The target is a peptidylprolyl isomerase from leotiomyceta.

Target sequence: MATQLEKKVIQPGNKTDYPKTGDEVTIQYTGWLHEPSKAANGYKGKQFDSSVGRGDFKTQIGVGRVIPGWDQGVLQMSLGEKCTLTIPGRMAYGDRGFPGLIPPDATLIFDVYLKGINSKKI

Starting minibinder sequence: QNYLAVEAYDQDGNPVTLSEDEKRRAAELAAELREGDFFAVDNKVFLILEKTATSVTLELRPYRPPHNRRPYQ

A model of the two together, with the target as the first chain:
């Protein structure tokens, strides 16, 4: 099935270590709402969350613990990679959103830094 | 104001203190949601445990985006 997930590499990783489904990844991220009028800033609108200052985010990947756009996007990253994911609403929080934080049908933009795969860290 | 009465607890069952402003905002969000739904007030994420005509009971959860809204399902 075709997807509209977009991934733009900002800093290449080592291109040898990729997470597999079920791996625990260690990630630093910041997330914004997509704002069409902000093209000059990569469409980054209101920031809704960031791991910076709150500690790195750890999760099993590829198993539905996170939104589908992350499961698909992070599996394509190698260790040490920084990328920007643009995630359509259907691969994020859909028509219900995340009340109080993310509106219905919102496209999300995440900067993602893959800092670890299981015990392997950078 | 016809907001639901709000009580919140952490996952160990300990009360979570909310300011009156936080309670009002939580009540407004919860009024449009159902038991089992998640919502956020500032940096706090809550699960709706029980909702009656006059009250809502919340559980403070450690969940953050990009977590799924219902990661246990």
């Amino acid at each position: 099935m075709a997807t509209q997930l977009e991934k733009k590499v900002i800093q290449p990783g080592n291109k040898t270590d990729y997470p597999k489904t079920g791996d625990e990844v260690t990630i630093q991220y910041t997330g914004w709402l997509h704002e069409p009028s902000k093209a000059a800033n990569g469409y980054k609108g209101k920031q809704f969350d960031s791991s910076v200052g709150r500690g790195d985010f750890k999760t099993q990947i590829g198993v539905g613990r996170v939104i589908p756009g992350w499961d698909q996007g992070v599996l394509q990253m190698s260790l040490g990679e920084k990328c920007t994911l643009t995630i359509p609403g259907r691969m994020a929080y859909g028509d219900r959103g995340f009340p109080g934080l993310i509106p219905p049908d919102a496209t999300l933009i995440f900067d993602v830094y893959l800092k670890g795969i299981n015990s392997k860290k950078i | 104001q016809n907001y639901l009465a709000v009580e919140a607890y952490d996952q160990d069952g300990n009360p979570v203190t909310l300011s009156e402003d936080e309670k009002r905002r939580a009540a407004e969000l919860a009024a449009e949601l159902r038991e089992g739904d998640f919502f956020a007030v500032d940096n706090k994420v809550f699960l709706i445990l029980e909702k009656t005509a006059t009250s809502v009971t919340l559980e403070l959860r450690p969940y953050r985006p990009p977590h799924n809204r219902r990661p246990y399902q």

Every structure and binding outcome here comes from computation, not from experiment.

## Variant 1: R64I and H67Y

What happens to binding in the R64I, H67Y variant?

Result: It likely goes down, so the starting design remains the current lead. Binder Arg64 hydrogen-bonds to the backbone of target Ser50, and binder His67 rests against target Phe57. The variant cannot be placed reliably on the target, and neither substitution can be blamed alone.

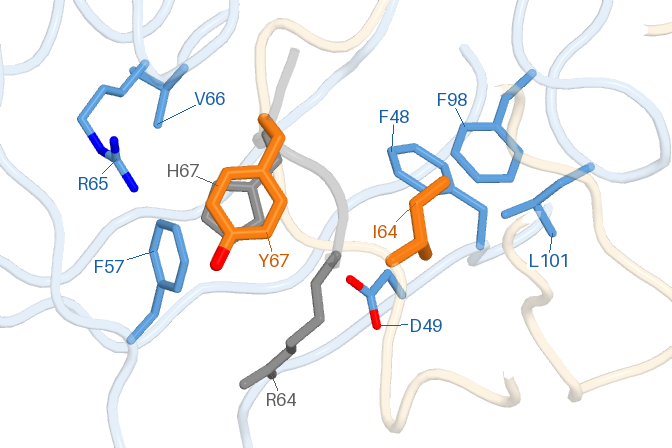
R64I and H67Y, with old side chains gray, new ones orange, and target residues including Phe48, Phe57 and Val66 blue. Each close-up shows one of several predicted models, with close polar atoms joined by dashes; the discussion ignores those that don't recur across predictions.

## Variant 2: N68A

Is the N68A variant a stronger binder than the current lead, or a weaker one?

Result: A weaker one, by prediction. Binder Asn68 hydrogen-bonds to the backbones of target Gly64 and Val66. Alanine keeps the main-chain bond to target Arg65 but cannot make those side-chain bonds, which may explain the setback here. A salt bridge from binder Asp37 to target Arg96 also disappears.

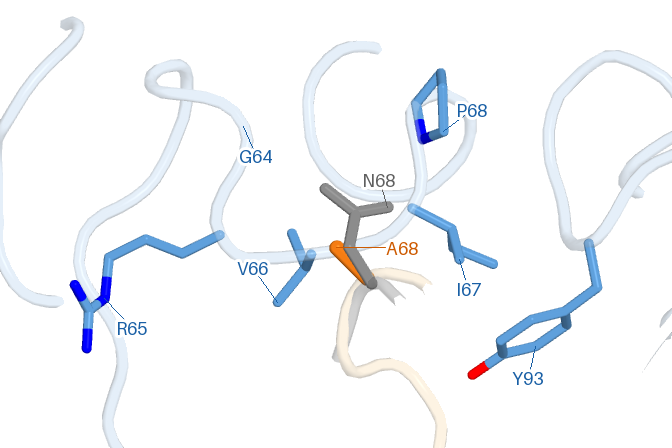
N68A beside target Gly64, Arg65 and Val66.

## Variant 3: L29I

How would you characterise the binding outcome of L29I?

Result: Predicted binding is about unchanged, and leucine stays. This helix position shifts its contact from target Gly100 to neighbouring Pro99, suggesting that either hydrophobic isomer can lie against this loop.

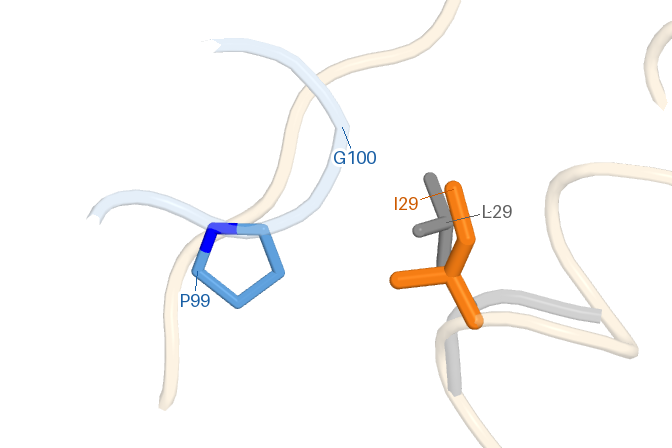
L29I near target Pro99 and Gly100.

## Variant 4: F39L

Does the F39L variant gain or lose affinity for the target?

Result: Neither; computed affinity is about the same, and phenylalanine stays. Binder Phe39 lies against target Pro99, whereas leucine only grazes target Phe98 and Pro99. The aromatic ring therefore seems dispensable.

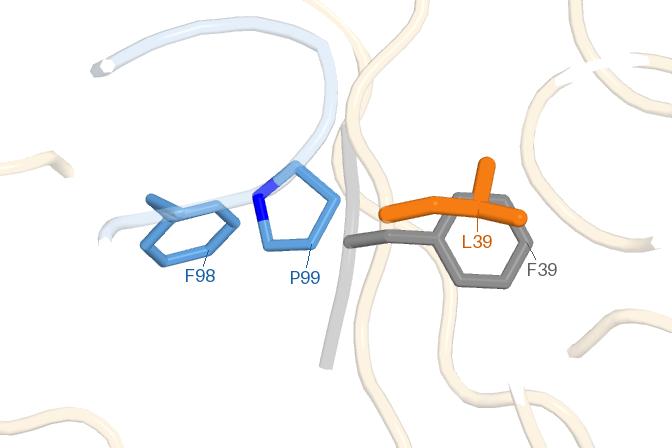
F39L next to target Phe98 and Pro99.

## Variant 5: A40R

What happens to binding in the A40R variant?

Result: It likely drops sharply. Binder Ala40 nestles against target Phe98 and Leu101 and shares a backbone hydrogen bond with target Pro99. With arginine, no dependable bound structure emerges. A long, charged side chain probably fits poorly in this close, hydrophobic spot.

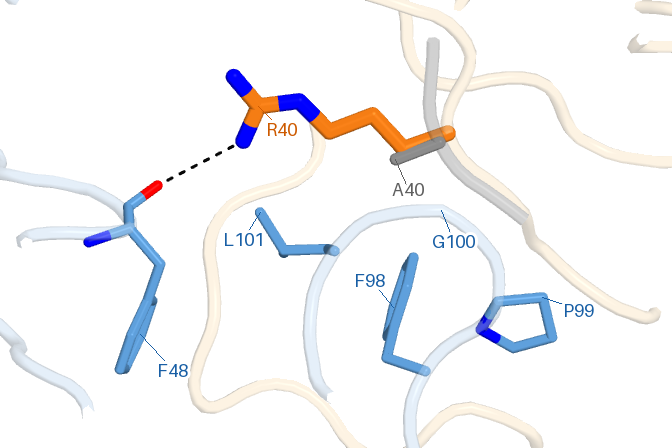
A40R with target Phe98, Pro99 and Leu101.

## Variant 6: R64E

Which better describes the R64E variant: stronger than the current lead, or weaker?

Result: Weaker, as modelled. Binder Arg64 sits against the like-charged target Arg54, so reversing the charge might look helpful. Yet glutamate forms no salt bridge, touching target Phe57 instead and losing the hydrogen bond to target Ser50. Arginine's reach and hydrogen bonding may outweigh the repulsion.

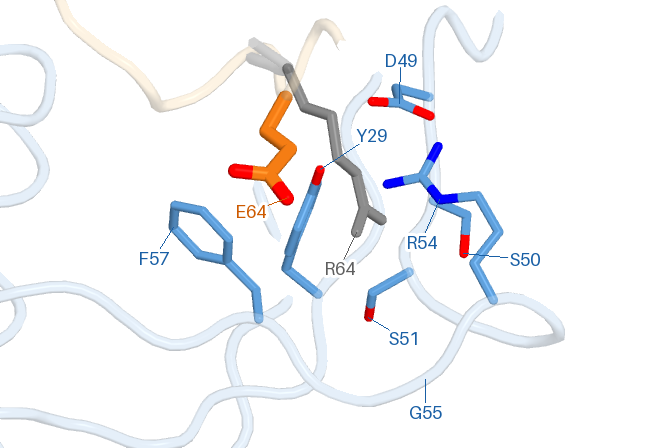
R64E among target Ser50, Arg54 and Phe57.

## Variant 7: P65Q and N68Y

What is the binding outcome of P65Q with N68Y?

Result: Impaired binding is predicted. Binder Pro65 contacts target Phe48 and Leu101, while binder Asn68 bonds to the target backbone. The variant's placement is too uncertain to show what replaces these contacts or which substitution is responsible.

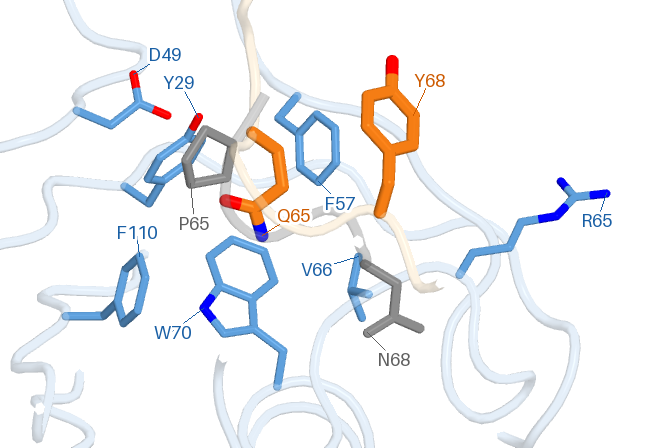
P65Q and N68Y with target Tyr29, Asp49, Arg65 and Val66.

## Variant 8: L29A and P65Y

Does the L29A, P65Y variant gain or lose affinity?

Result: It is expected to lose a great deal, and it has no trustworthy docked arrangement. Alanine shortens the side chain that reaches target Gly100, and tyrosine may be too bulky beside target Phe48 and Leu101. Either could contribute.

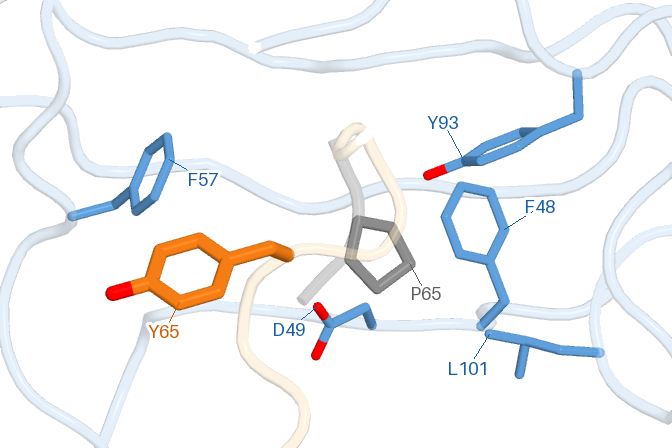
P65Y near target Phe48, Tyr93 and Leu101.

## Variant 9: R69E

What happens to binding with R69E?

Result: It likely stays put, and arginine is retained. Binder Arg69 leans on target Tyr93 and Phe98, close to the positive target Arg96. Glutamate makes no lasting contact. Lost packing and relieved repulsion may cancel, or the position may matter little.

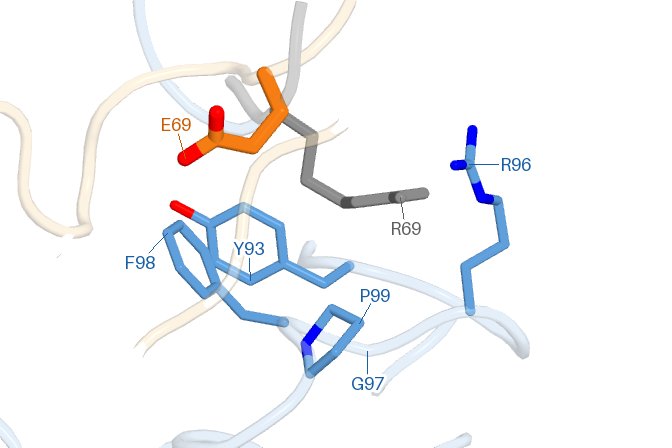
R69E beside target Tyr93, Arg96 and Phe98.

## Variant 10: L29N and A40L

Do L29N and A40L together make a stronger binder or a weaker one?

Result: A far weaker one, by prediction, with no reliable bound structure. Asparagine puts a polar group where binder Leu29 meets target Gly100, and leucine adds bulk facing target Phe98 and Leu101. Crowding at binder position 40 would agree with A40R, but is not isolated here.

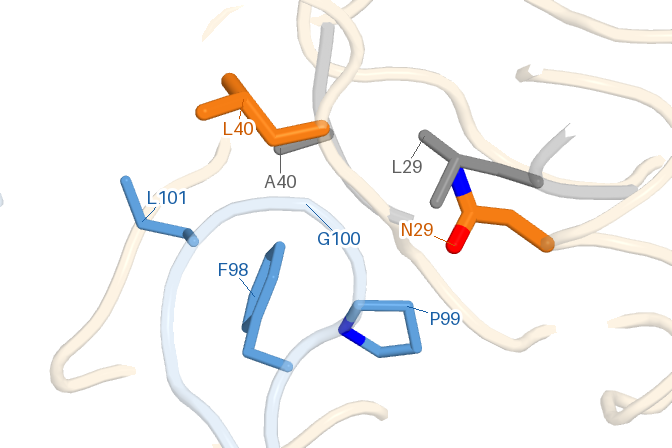
A40L and L29N with target Phe98, Pro99, Gly100 and Leu101.

## Variant 11: P65M

How would you characterise the binding outcome of P65M?

Result: Predicted binding improves, and this variant becomes the current lead. Where proline touches target Phe48 and Leu101, methionine also reaches target Asp49, Tyr93, Phe98 and Ile102. Its backbone hydrogen-bonds to target Asp49 and Tyr93 instead of Tyr29. A flexible hydrophobic chain probably fills this largely nonpolar pocket better, and methionine has the backbone NH that proline lacks.

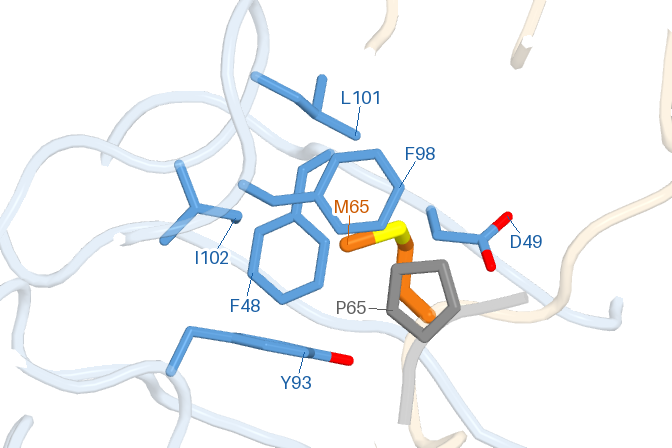
P65M among target Phe48, Asp49, Tyr93, Phe98, Leu101 and Ile102.

## Variant 12: Y63F and M65P

Is affinity gained or lost with Y63F and M65P?

Result: Computed affinity is lost. Binder Tyr63 touches target Phe98 and bonds through its backbone to target Arg54, while phenylalanine holds no stable contact. Proline still meets much of the pocket but loses the bonds to target Asp49 and Tyr93. Undoing P65M plausibly hurts, though Y63F may too.

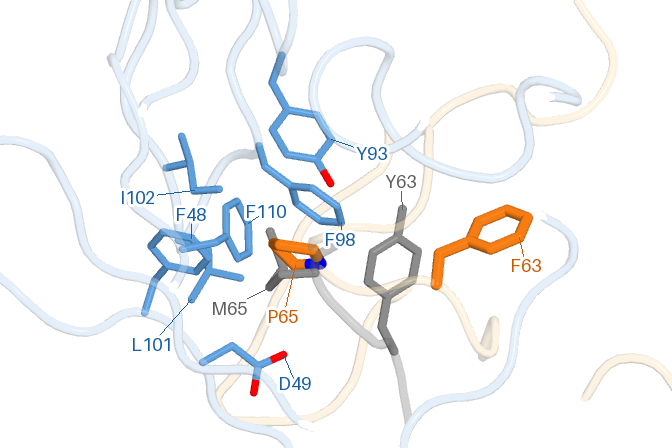
M65P and Y63F with target Phe48, Asp49, Tyr93 and Phe98.

## Variant 13: P66I

What happens to binding in the P66I variant?

Result: It likely goes down. Binder Pro66 sits among target Tyr29, Phe57 and Trp70. Isoleucine keeps these contacts and adds target Phe110 and a backbone bond to target Tyr93, so contacts do not explain the decline. Proline's rigid ring may help shape the loop.

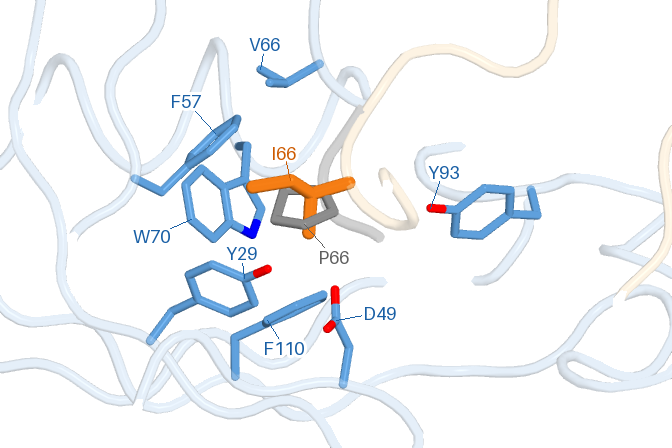
P66I among target Tyr29, Phe57, Trp70 and Phe110.

## Variant 14: F38L and H67I

Is the F38L, H67I variant stronger or weaker than the current lead?

Result: Stronger, as modelled, and both substitutions carry forward. Binder position 38 still touches target Phe98. Binder position 67 keeps its backbone bond to target Tyr93 but loses contact with target Phe57. Meanwhile, binder Tyr63 moves from target Phe98 to Phe48, Asp49 and Leu101. These changes give no clear explanation, and neither substitution earns sole credit.

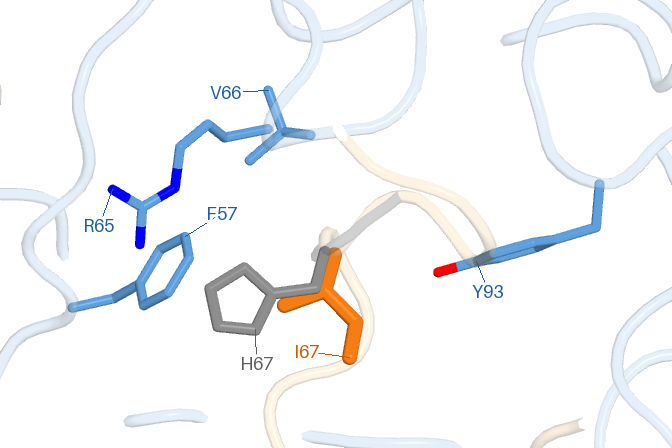
H67I near target Phe57, Val66 and Tyr93.

## Variant 15: P71A

What is the binding outcome of P71A?

Result: Improved binding is predicted, and alanine joins the current lead. Binder Pro71 only brushes target Gly64, whereas alanine settles against target Arg65. The benefit may come from freeing the backbone of proline's constraint, rather than from that small contact.

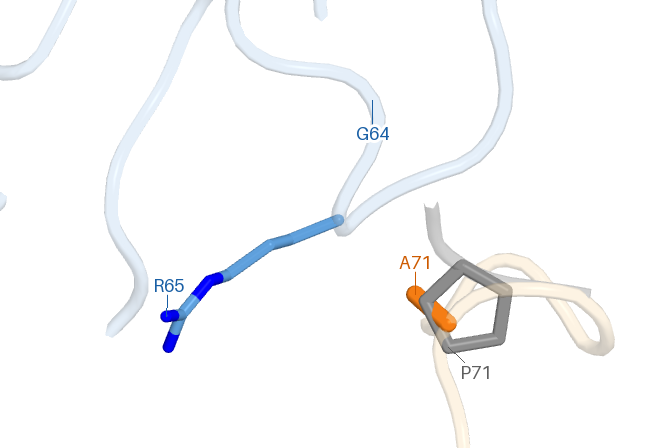
P71A beside target Gly64 and Arg65.

## Variant 16: A71G

Does the A71G variant gain or lose affinity?

Result: Neither; expected affinity is about unchanged, so alanine stays. Glycine gives up the contact with target Arg65 at no evident cost, suggesting that removing proline is what counts here.

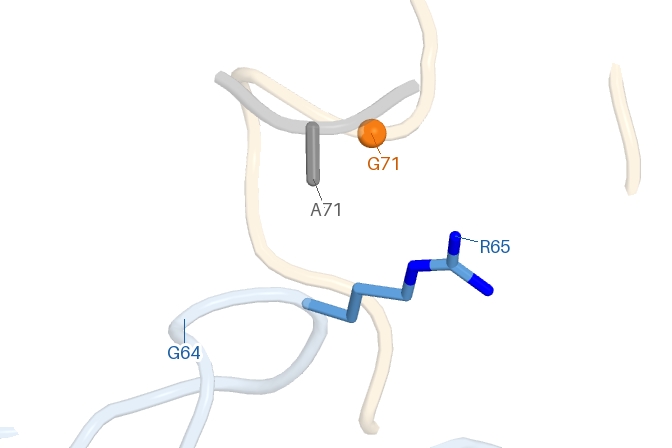
A71G beside target Gly64 and Arg65.

## Variant 17: A40I and P62I

What happens to binding with A40I and P62I?

Result: It likely falls steeply. Binder Ile40 retains alanine's contacts with target Phe98, Pro99 and Leu101, and binder position 62 loses only a glancing touch on target Arg54. The contacts do not account for so large a drop. Strain at position 40 or a loosened loop could contribute.

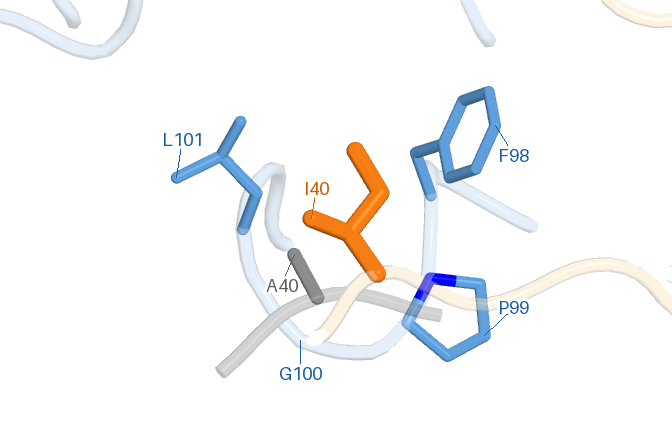
A40I with target Phe98, Pro99 and Leu101.

## Variant 18: N68W

Does N68W make a stronger binder or a weaker one?

Result: A weaker one, by prediction. Tryptophan spreads across target Val66, Ile67 and Pro68 but loses asparagine's hydrogen bond to target Gly64. Binder Ala40 also parts from target Leu101, so the large ring may shift how the binder sits.

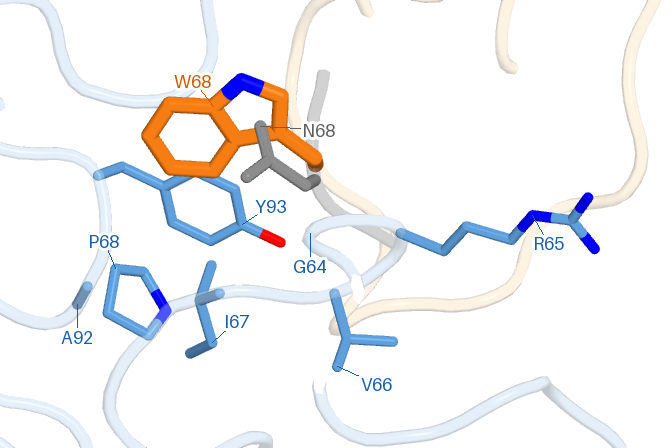
N68W near target Gly64, Val66, Ile67 and Pro68.

## Variant 19: L29F and N68A

How would you characterise the binding outcome of L29F with N68A?

Result: Computed binding is about unchanged, and neither substitution is kept. Binder Phe29 preserves leucine's contacts with target Pro99 and Gly100, while binder Ala68 loses the bond to target Gly64. N68A alone is unfavourable in the starting design, so phenylalanine or the intervening substitutions may compensate.

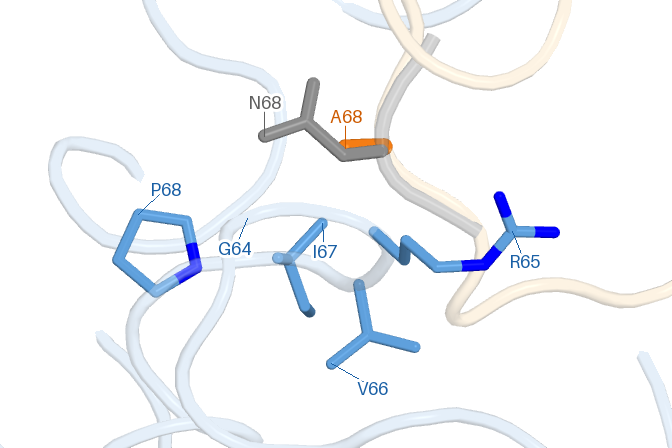
N68A with target Gly64, Arg65 and Val66.

## What this target wants

The best design is variant 15, which carries F38L, P65M, H67I and P71A. It is predicted to bind far better than the start, with a confidently modelled interface.

Final sequence: QNYLAVEAYDQDGNPVTLSEDEKRRAAELAAELREGDLFAVDNKVFLILEKTATSVTLELRPYRMPINRRAYQ

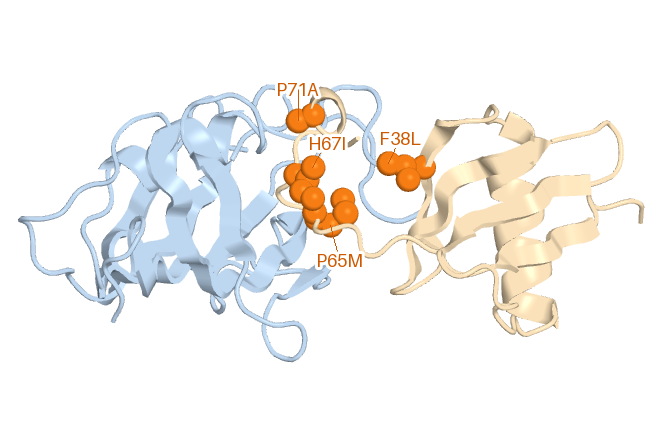
The final complex, with the target pale blue, the binder pale orange and side chains that differ from the start as orange spheres.

The predictions favor an interface centred on binder loop 63–69. They prefer flexible, hydrophobic methionine at 65, against target Phe48, Tyr93, Phe98 and Leu101, and proline at 66, among target Tyr29, Phe57 and Trp70. Arginine fares better than glutamate at 64. Asparagine, bonding to the target backbone, is the safest choice at 68, and alanine or glycine beats proline at 71. Binder Leu38 and Ile67 are supported only as a pair.

A second patch meets target residues 98–101. Here the predictions favor small alanine at binder position 40, since every variant with a larger residue fares far worse. Binder positions 29 and 39 tolerate the similar hydrophobic residues tried.

The modelled outcomes argue against bulk at binder position 40, isoleucine at 66, tryptophan at 68, and reversing a charge merely because a like charge lies nearby.